Mutating a minibinder against an LLM class flavin-dependent oxidoreductase

The surface this binder covers is a largely helical patch on an LLM class flavin-dependent oxidoreductase from a Chloroflexota bacterium, with nonpolar side chains set among charged and polar ones. Nothing here has been made or tested: structures and binding effects alike are computed.

Target sequence: MLTPPRTPANTHHLTPNTSMKFGTFHLFQKPPGWGDEDVFRAELEQIEKAEELGFDAVWLAEHHFQWYGIATDLMVIAGWVAARTQRVRIGTAIVVLPFHNPVRLAEQAATIDVMSGGRLDFGVGRGYQAAEYAGFGISMDESRARFNESMEVLLKAWTEETFSYDGQYTKVSEVTVLPKPVQKPHPPIYVASWMTPETIKYAAERGFPILAPAGLASDQIKTNYQLYRETLQSLGRDTSNLELPALVHIYVDDNDERGQQIGVEHSMRYGASLVTLGTPMQKGGQLSKEYEHYQEFGQAGRVVREYRQELMLFGNPDSVARKIQWMRDELGVRYVMCWMNMGGLEPDKVLRSMQLFASEVMPRFKTVEAAA

Starting binder: MKEKLLEKAKEYFGEEPEPDFEFDYNNGNTFYAFKSKKGALAFTVDPKDKIIRAFFDDGYTTEILYEA

Folding the sequences together gives this model.
Amino acid sequence: MLTPPRTPANTHHLTPNTSMKFGTFHLFQKPPGWGDEDVFRAELEQIEKAEELGFDAVWLAEHHFQWYGIATDLMVIAGWVAARTQRVRIGTAIVVLPFHNPVRLAEQAATIDVMSGGRLDFGVGRGYQAAEYAGFGISMDESRARFNESMEVLLKAWTEETFSYDGQYTKVSEVTVLPKPVQKPHPPIYVASWMTPETIKYAAERGFPILAPAGLASDQIKTNYQLYRETLQSLGRDTSNLELPALVHIYVDDNDERGQQIGVEHSMRYGASLVTLGTPMQKGGQLSKEYEHYQEFGQAGRVVREYRQELMLFGNPDSVARKIQWMRDELGVRYVMCWMNMGGLEPDKVLRSMQLFASEVMPRFKTVEAAA
Amino acid sequence: MKEKLLEKAKEYFGEEPEPDFEFDYNNGNTFYAFKSKKGALAFTVDPKDKIIRAFFDDGYTTEILYEA
Repeated sequence: MLTPPRTPANTHHLTPNTSMKFGTFHLFQKPPGWGDEDVFRAELEQIEKAEELGFDAVWLAEHHFQWYGIATDLMVIAGWVAARTQRVRIGTAIVVLPFHNPVRLAEQAATIDVMSGGRLDFGVGRGYQAAEYAGFGISMDESRARFNESMEVLLKAWTEETFSYDGQYTKVSEVTVLPKPVQKPHPPIYVASWMTPETIKYAAERGFPILAPAGLASDQIKTNYQLYRETLQSLGRDTSNLELPALVHIYVDDNDERGQQIGVEHSMRYGASLVTLGTPMQKGGQLSKEYEHYQEFGQAGRVVREYRQELMLFGNPDSVARKIQWMRDELGVRYVMCWMNMGGLEPDKVLRSMQLFASEVMPRFKTVEAAA
Repeated sequence: MKEKLLEKAKEYFGEEPEPDFEFDYNNGNTFYAFKSKKGALAFTVDPKDKIIRAFFDDGYTTEILYEA
């Protein structure tokens, strides 16, 4: 140590930037008895509050046909956010690429990037819900091929003045997509990853950050980050400042026991809505395709259920901060996507939880450099 | 205690439920959730395995079944 000790025990455990990023996550879940306008009013108010409170980003989730989430066009919602905010990153977590015309999507995303002054963070994925694929008349067997082709079209549309594409799903000749994104060569692209090493390598090879979804076990997050880092290192890329968003359940209360009870019970109510609210069972015996999908999703939820507790950040500010510190120090998480509105939680409780998080938790994870 | 709560959940649902998840409170209480196609049933027990809270949620309504 060349200066008087400031007692970090080991400089190998400190990165050049120890500051963490925090964003909010917006599912637009429709609780029982709410109208569509109630859902949007609550979520959009929380988005504006997130900027006011100093969150770095807001993240929007795309879902279709089910009360699980009613944000169906993230570019429309991102346009509203761009108009109502000045600073926050506007993230998608995620646009389901197979459901969109990629030429049209390129236009929409570039328009949002222009309108927002370069604040779009473009998160993409394949989706996993059979009912959503069925509602668009698209086979799930095509999901990977459609995703890969759409990504190629998007990148060409944003980076080439005029392009042609002769693919399986997109065939265009000499198309000029306008506007172009403000962010060059394109908006930052984030790729949702679950357990598939191929998806992690795909993202790393292209320099696209990965997004860790809710319900992923902590050791799987660590494994995914290691694979991502190793892939970058094999390509000679810098790995010192990786900011890979991780989605976690958060509820903060002044009282630790009340915070844990409210948080865990609403996480369970969120889980119940996956089984019942979005499954229009046909009385009289016929099983709908949507029901088959929920059985598969329930199976995926079962696979990850035993690990949820570690990434359920419920309690008072001290309890929540301890878990965030553990995520930073043990998992290498530098970017937390805060899911704070879940399972029909009352809007006033969401806003108070956000306020307590911003005033009592977030400041503990800002470096002196970041604060200056 | 989980086995006893699973049997209570089976009686409540009238069908075989599945364990959903557990959560350990800082105060030593434990939360247990069980699910079926009918919804979710949850119990909170104290460190001596006494049930102090139970509720059912089907995605439409929450029904408090017991609260000490």

Each trial makes a mutation in the template, the best binder so far, and is judged against it.

1. What happens to binding in the F23H variant? It likely goes down. The binder's F23, on the first strand, rests against target Q260, V264, M312 and F314. Histidine keeps only V264 and adds Q309, while binder E18 loses its salt bridge to target R302. A smaller, more polar ring probably suits this greasy spot less well.

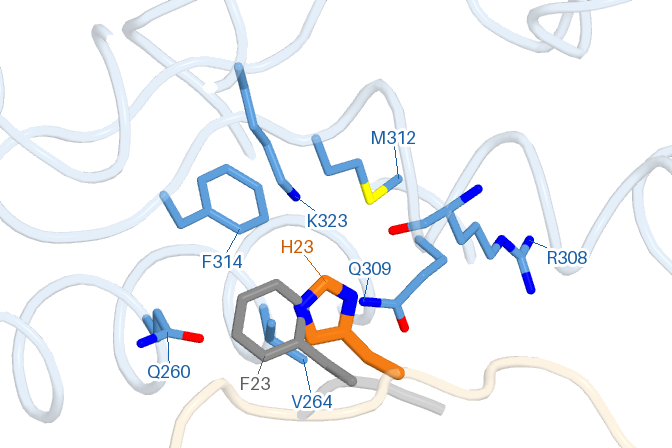
F23H near target V264, M312 and F314, with the old side chain gray, the new one orange and target residues blue. Dashes in these pictures mark polar contacts in a single prediction; the discussion ignores those that don't recur across predictions.

2. Can you tell me whether F55I improves or worsens binding? It is predicted to improve it. On the fourth strand, isoleucine touches target E265 and M268 just as phenylalanine does. Binder A33 and A42 now reach M268 too, and binder D24 gains a hydrogen bond to target Q309, although the E18 salt bridge goes. The smaller side chain may let the sheet settle closer. F55I enters the template.

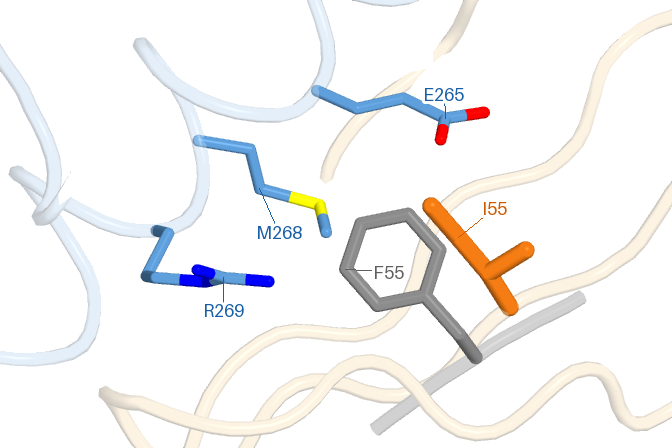
F55I with target E265, M268 and R269.

3. Is F31Y predicted to strengthen or weaken binding? To weaken it greatly. Both rings, on the second strand, lie against target V264, E265 and M268, so the contacts do not explain the drop. One possibility is that the added hydroxyl is buried without a partner.

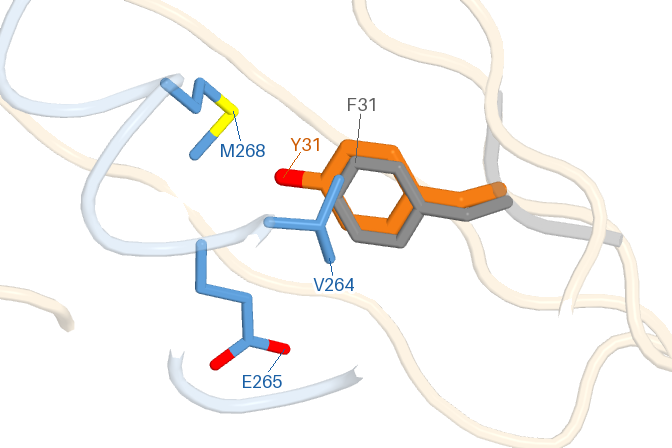
F31Y with target V264, E265 and M268.

4. What does F23M do to binding? It likely lowers it. Methionine keeps the ring's contacts with target Q260, V264, Q309 and F314 but misses M312. Next door, binder D24 loses a hydrogen bond and packing with Q309. In this template, a flexible chain seems an incomplete substitute for the ring.

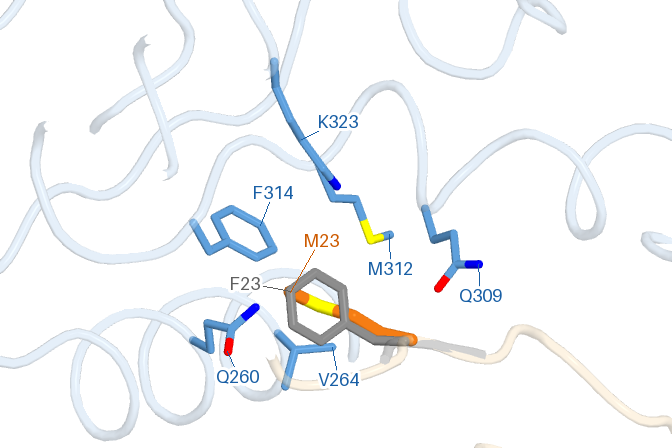
F23M among target V264, Q309, M312 and F314.

5. Does P19K improve or worsen binding? It is predicted to worsen it sharply. The binder's P19, on the first strand, has no consistent target contact, yet with lysine there the binder cannot be placed reliably. Repulsion from nearby target R302 and R305 is a plausible but unconfirmed cause.

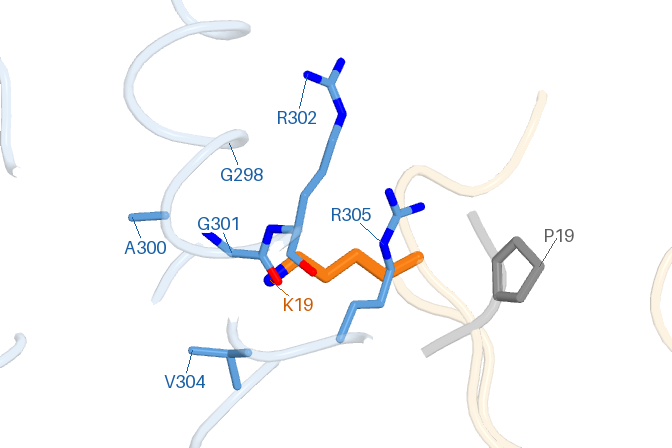
P19K, laid onto the earlier design's pose, near target R302, V304 and R305.

6. Is I55Y expected to strengthen or weaken binding? To weaken it. Tyrosine still meets target E265 and M268, and binder Y60 gains contact with target W67, but binder F31 comes away from E265. With both phenylalanine and tyrosine trailing isoleucine, an aromatic ring may be too bulky here.

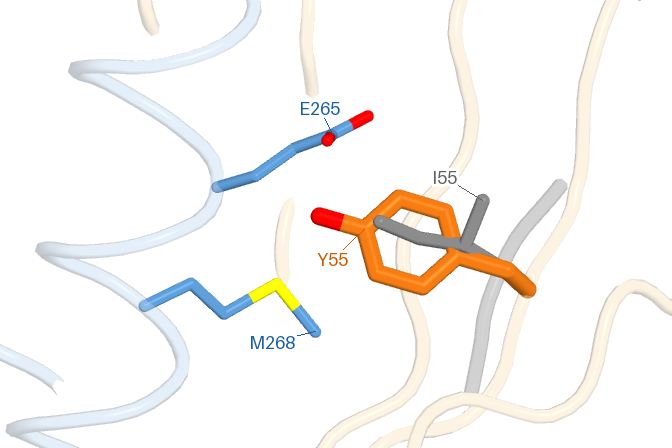
I55Y with target E265 and M268.

7. What happens to binding with F23R? It likely falls a long way. Phenylalanine is nestled among target Q260, V264, Q309, M312 and F314, whereas the arginine variant has no dependable bound position. Burying a charge against those nonpolar side chains is probably costly, and target R308 and K323 are nearby.

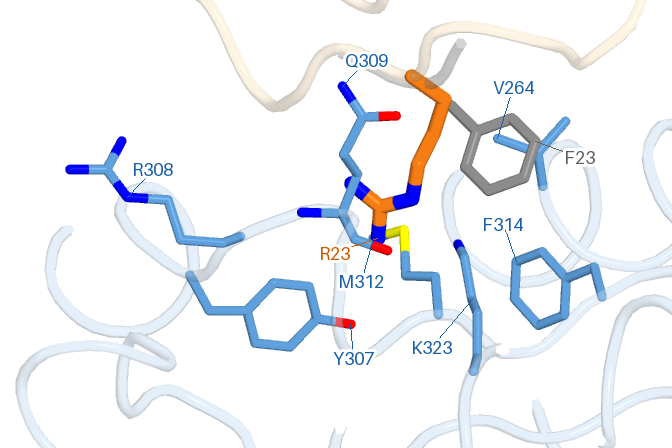
F23R, laid onto the earlier design's pose, near target R308, M312, F314 and K323.

8. Can you tell me whether T62Y helps or hurts? Neither; it looks neutral in the prediction. On the fifth strand, threonine's hydrogen bond to target R269 gives way to tyrosine packing against the same arginine. The exchange appears about even, and T62 stays.

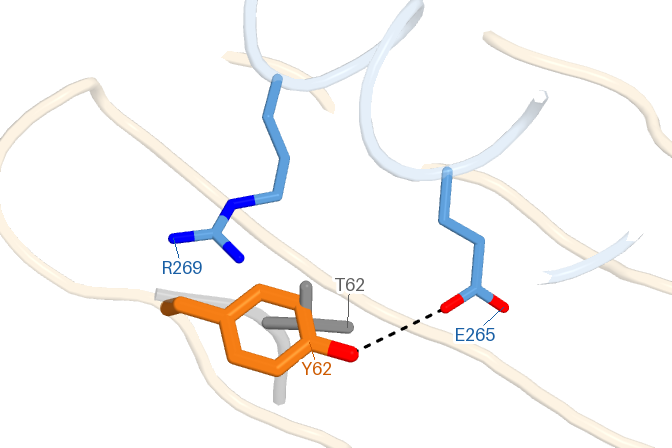
T62Y with target E265 and R269.

9. Is P19A predicted to strengthen or weaken binding? To strengthen it. Neither residue holds a lasting target contact. Elsewhere, binder Y60 gains target W67, while binder D58 loses its backbone hydrogen bond to target T276, which leaves the benefit unexplained. Alanine may relieve proline's constraint on the strand without bringing lysine's charge. P19A joins F55I in the template.

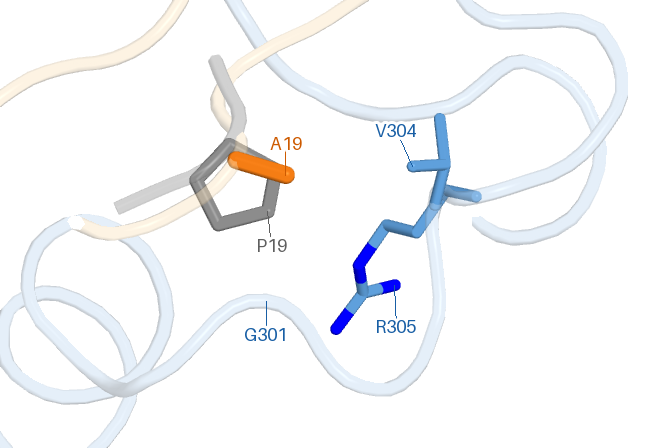
P19A near target G301, V304 and R305.

10. What happens to binding in the K35F variant? It likely goes up. The second-strand lysine only grazes target V275 and F297, while phenylalanine settles against target M268, G271, A272 and V304. Binder D58 also regains its hydrogen bond to T276. The ring probably covers nonpolar surface that a charged side chain uses poorly. K35F is carried forward.

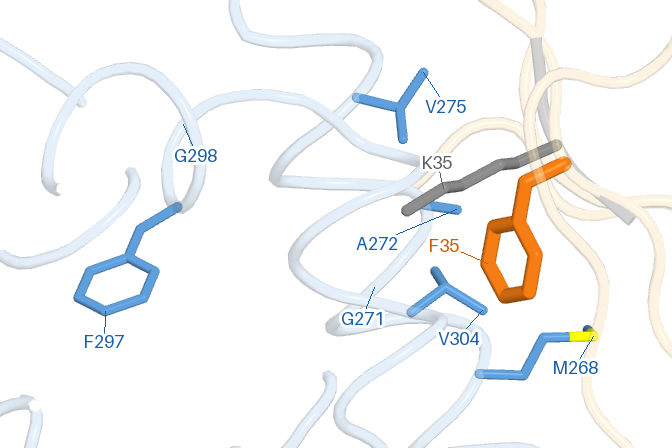
K35F among target M268, G271, A272 and V304.

11. Does F23M improve or worsen binding in this updated template? Neither; predicted binding holds about level. Methionine keeps target Q260, V264 and Q309 but gives up M312 and F314. Binder D24 gains a backbone hydrogen bond to Q260, and binder F35 reaches target V275, which may compensate. The cost of this mutation seems to depend on the rest of the binder. F23 stays.

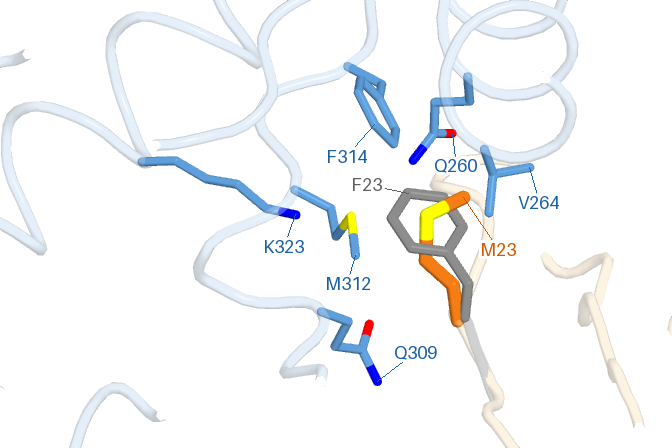
F23M among target Q260, V264, M312 and F314.

12. Is Y25F predicted to strengthen or weaken binding? Neither; it stays about the same. Both first-strand rings touch target Q260 and Q261, but phenylalanine trades target E257 for V264, and binder T44 gains a hydrogen bond to Q261. The hydroxyl appears dispensable, though the template keeps Y25.

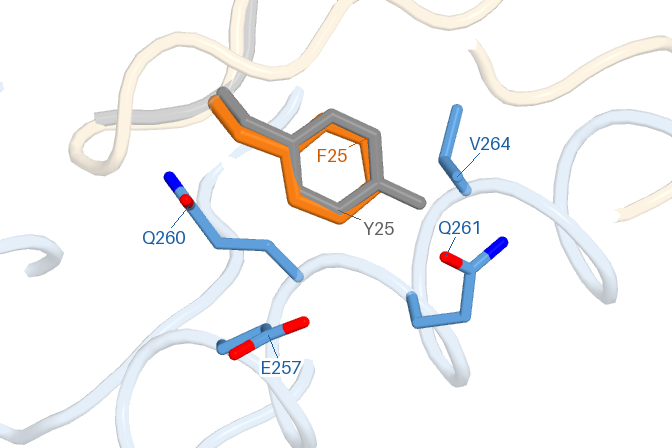
Y25F with target E257, Q260, Q261 and V264.

13. What does E18K do to binding? It likely stays put. In this template the first-strand glutamate has no regular target partner, and lysine leans on target F297 to no clear benefit. Charge reversal seems tolerated here, but it is not adopted.

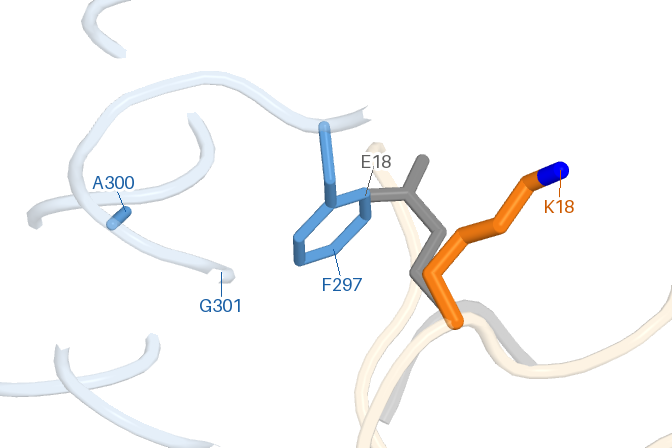
E18K near target F297, A300 and G301.

14. Can you tell me whether Y25I improves or worsens binding? Neither, by prediction. Isoleucine retains tyrosine's contacts with target E257, Q260 and Q261. Binder N27 loses its hydrogen bond to E257, while packing elsewhere shifts both ways. The position apparently needs no ring, and the template is unchanged.

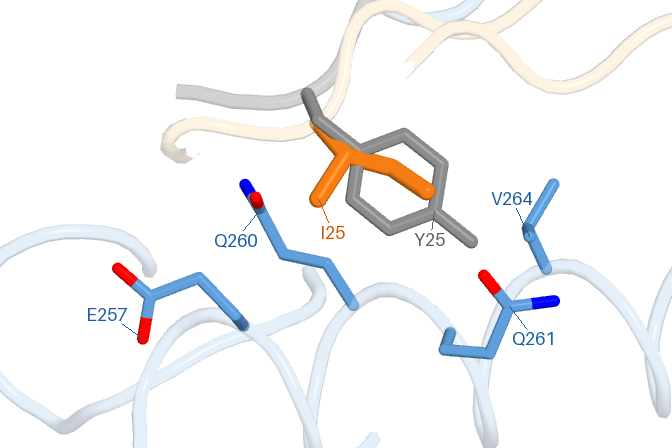
Y25I with target E257, Q260 and Q261.

15. Is D20S expected to strengthen or weaken binding? Neither; the prediction hardly moves. On the first strand, neither aspartate nor serine engages the target consistently, so this charge probably matters little. D20 remains.

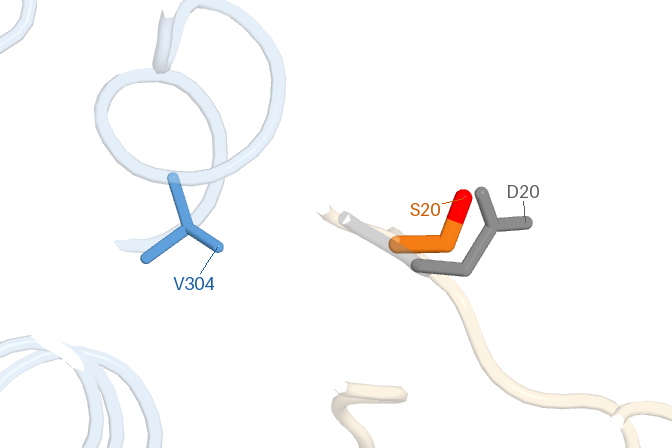
D20S near target V304.

16. What happens to binding with A40S? It likely changes little. The third-strand alanine sits against target M268, whereas serine merely brushes M268 and A272. Binder F21 picks up M268, but binder D24, N26 and N27 lose hydrogen bonds to the target, so the contacts do not readily explain the even result. A40 is retained.

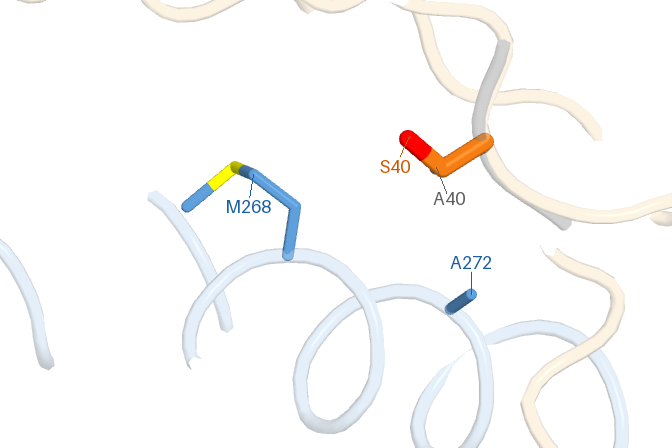
A40S with target M268 and A272.

17. Does F21V improve or worsen binding? Neither; it is computed to be about neutral. The first-strand phenylalanine touches target Y307, Q309 and M312, while valine reaches only Y307. Those extra contacts evidently add little, but F21 stays in place.

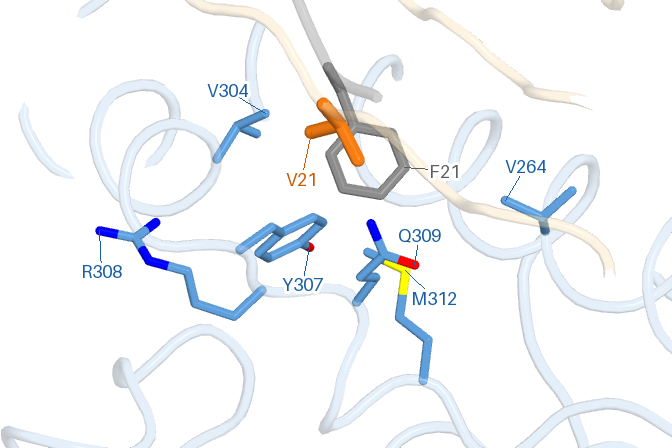
F21V near target Y307, Q309 and M312.

The best design overall is P19A/K35F/F55I. It is predicted to bind far better than the starting binder, and its modelled interface is well defined.

Final binder: MKEKLLEKAKEYFGEEPEADFEFDYNNGNTFYAFFSKKGALAFTVDPKDKIIRAIFDDGYTTEILYEA

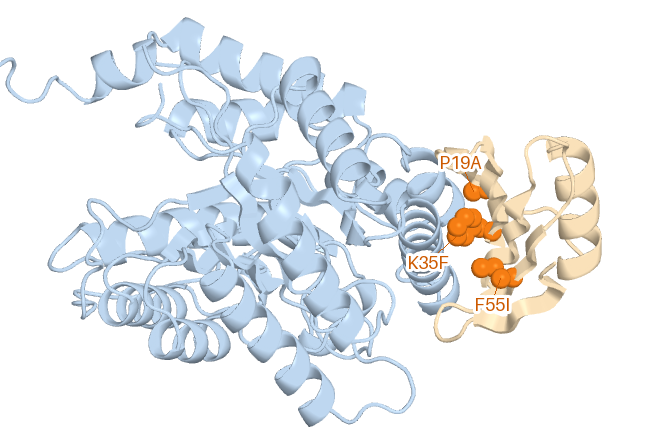
The final complex, with the target pale blue, the binder pale orange and the side chains that differ from the start as orange spheres.

What does this target want from a binder? The predictions favor nonpolar cover around target V264 and M268. That means phenylalanine at binder positions 31 and 35 and compact isoleucine at 55, with alanines 33, 40 and 42 lying against M268. Binder position 23 does best with phenylalanine against target M312 and F314, methionine matching it in only one template, and position 19 favors alanine.

Polar contacts surround this core: binder D24 with target Q309, N26 with D256 and S319, N27 with E257, R53 with E265, and D57 with R269. These are untested by mutation, so their individual worth is unknown. Binder positions 18, 20, 21, 25, 40 and 62 tolerate the substitutions tried. The predictions argue against lysine at 19, histidine or arginine at 23, tyrosine at 31, and aromatic rings at 55.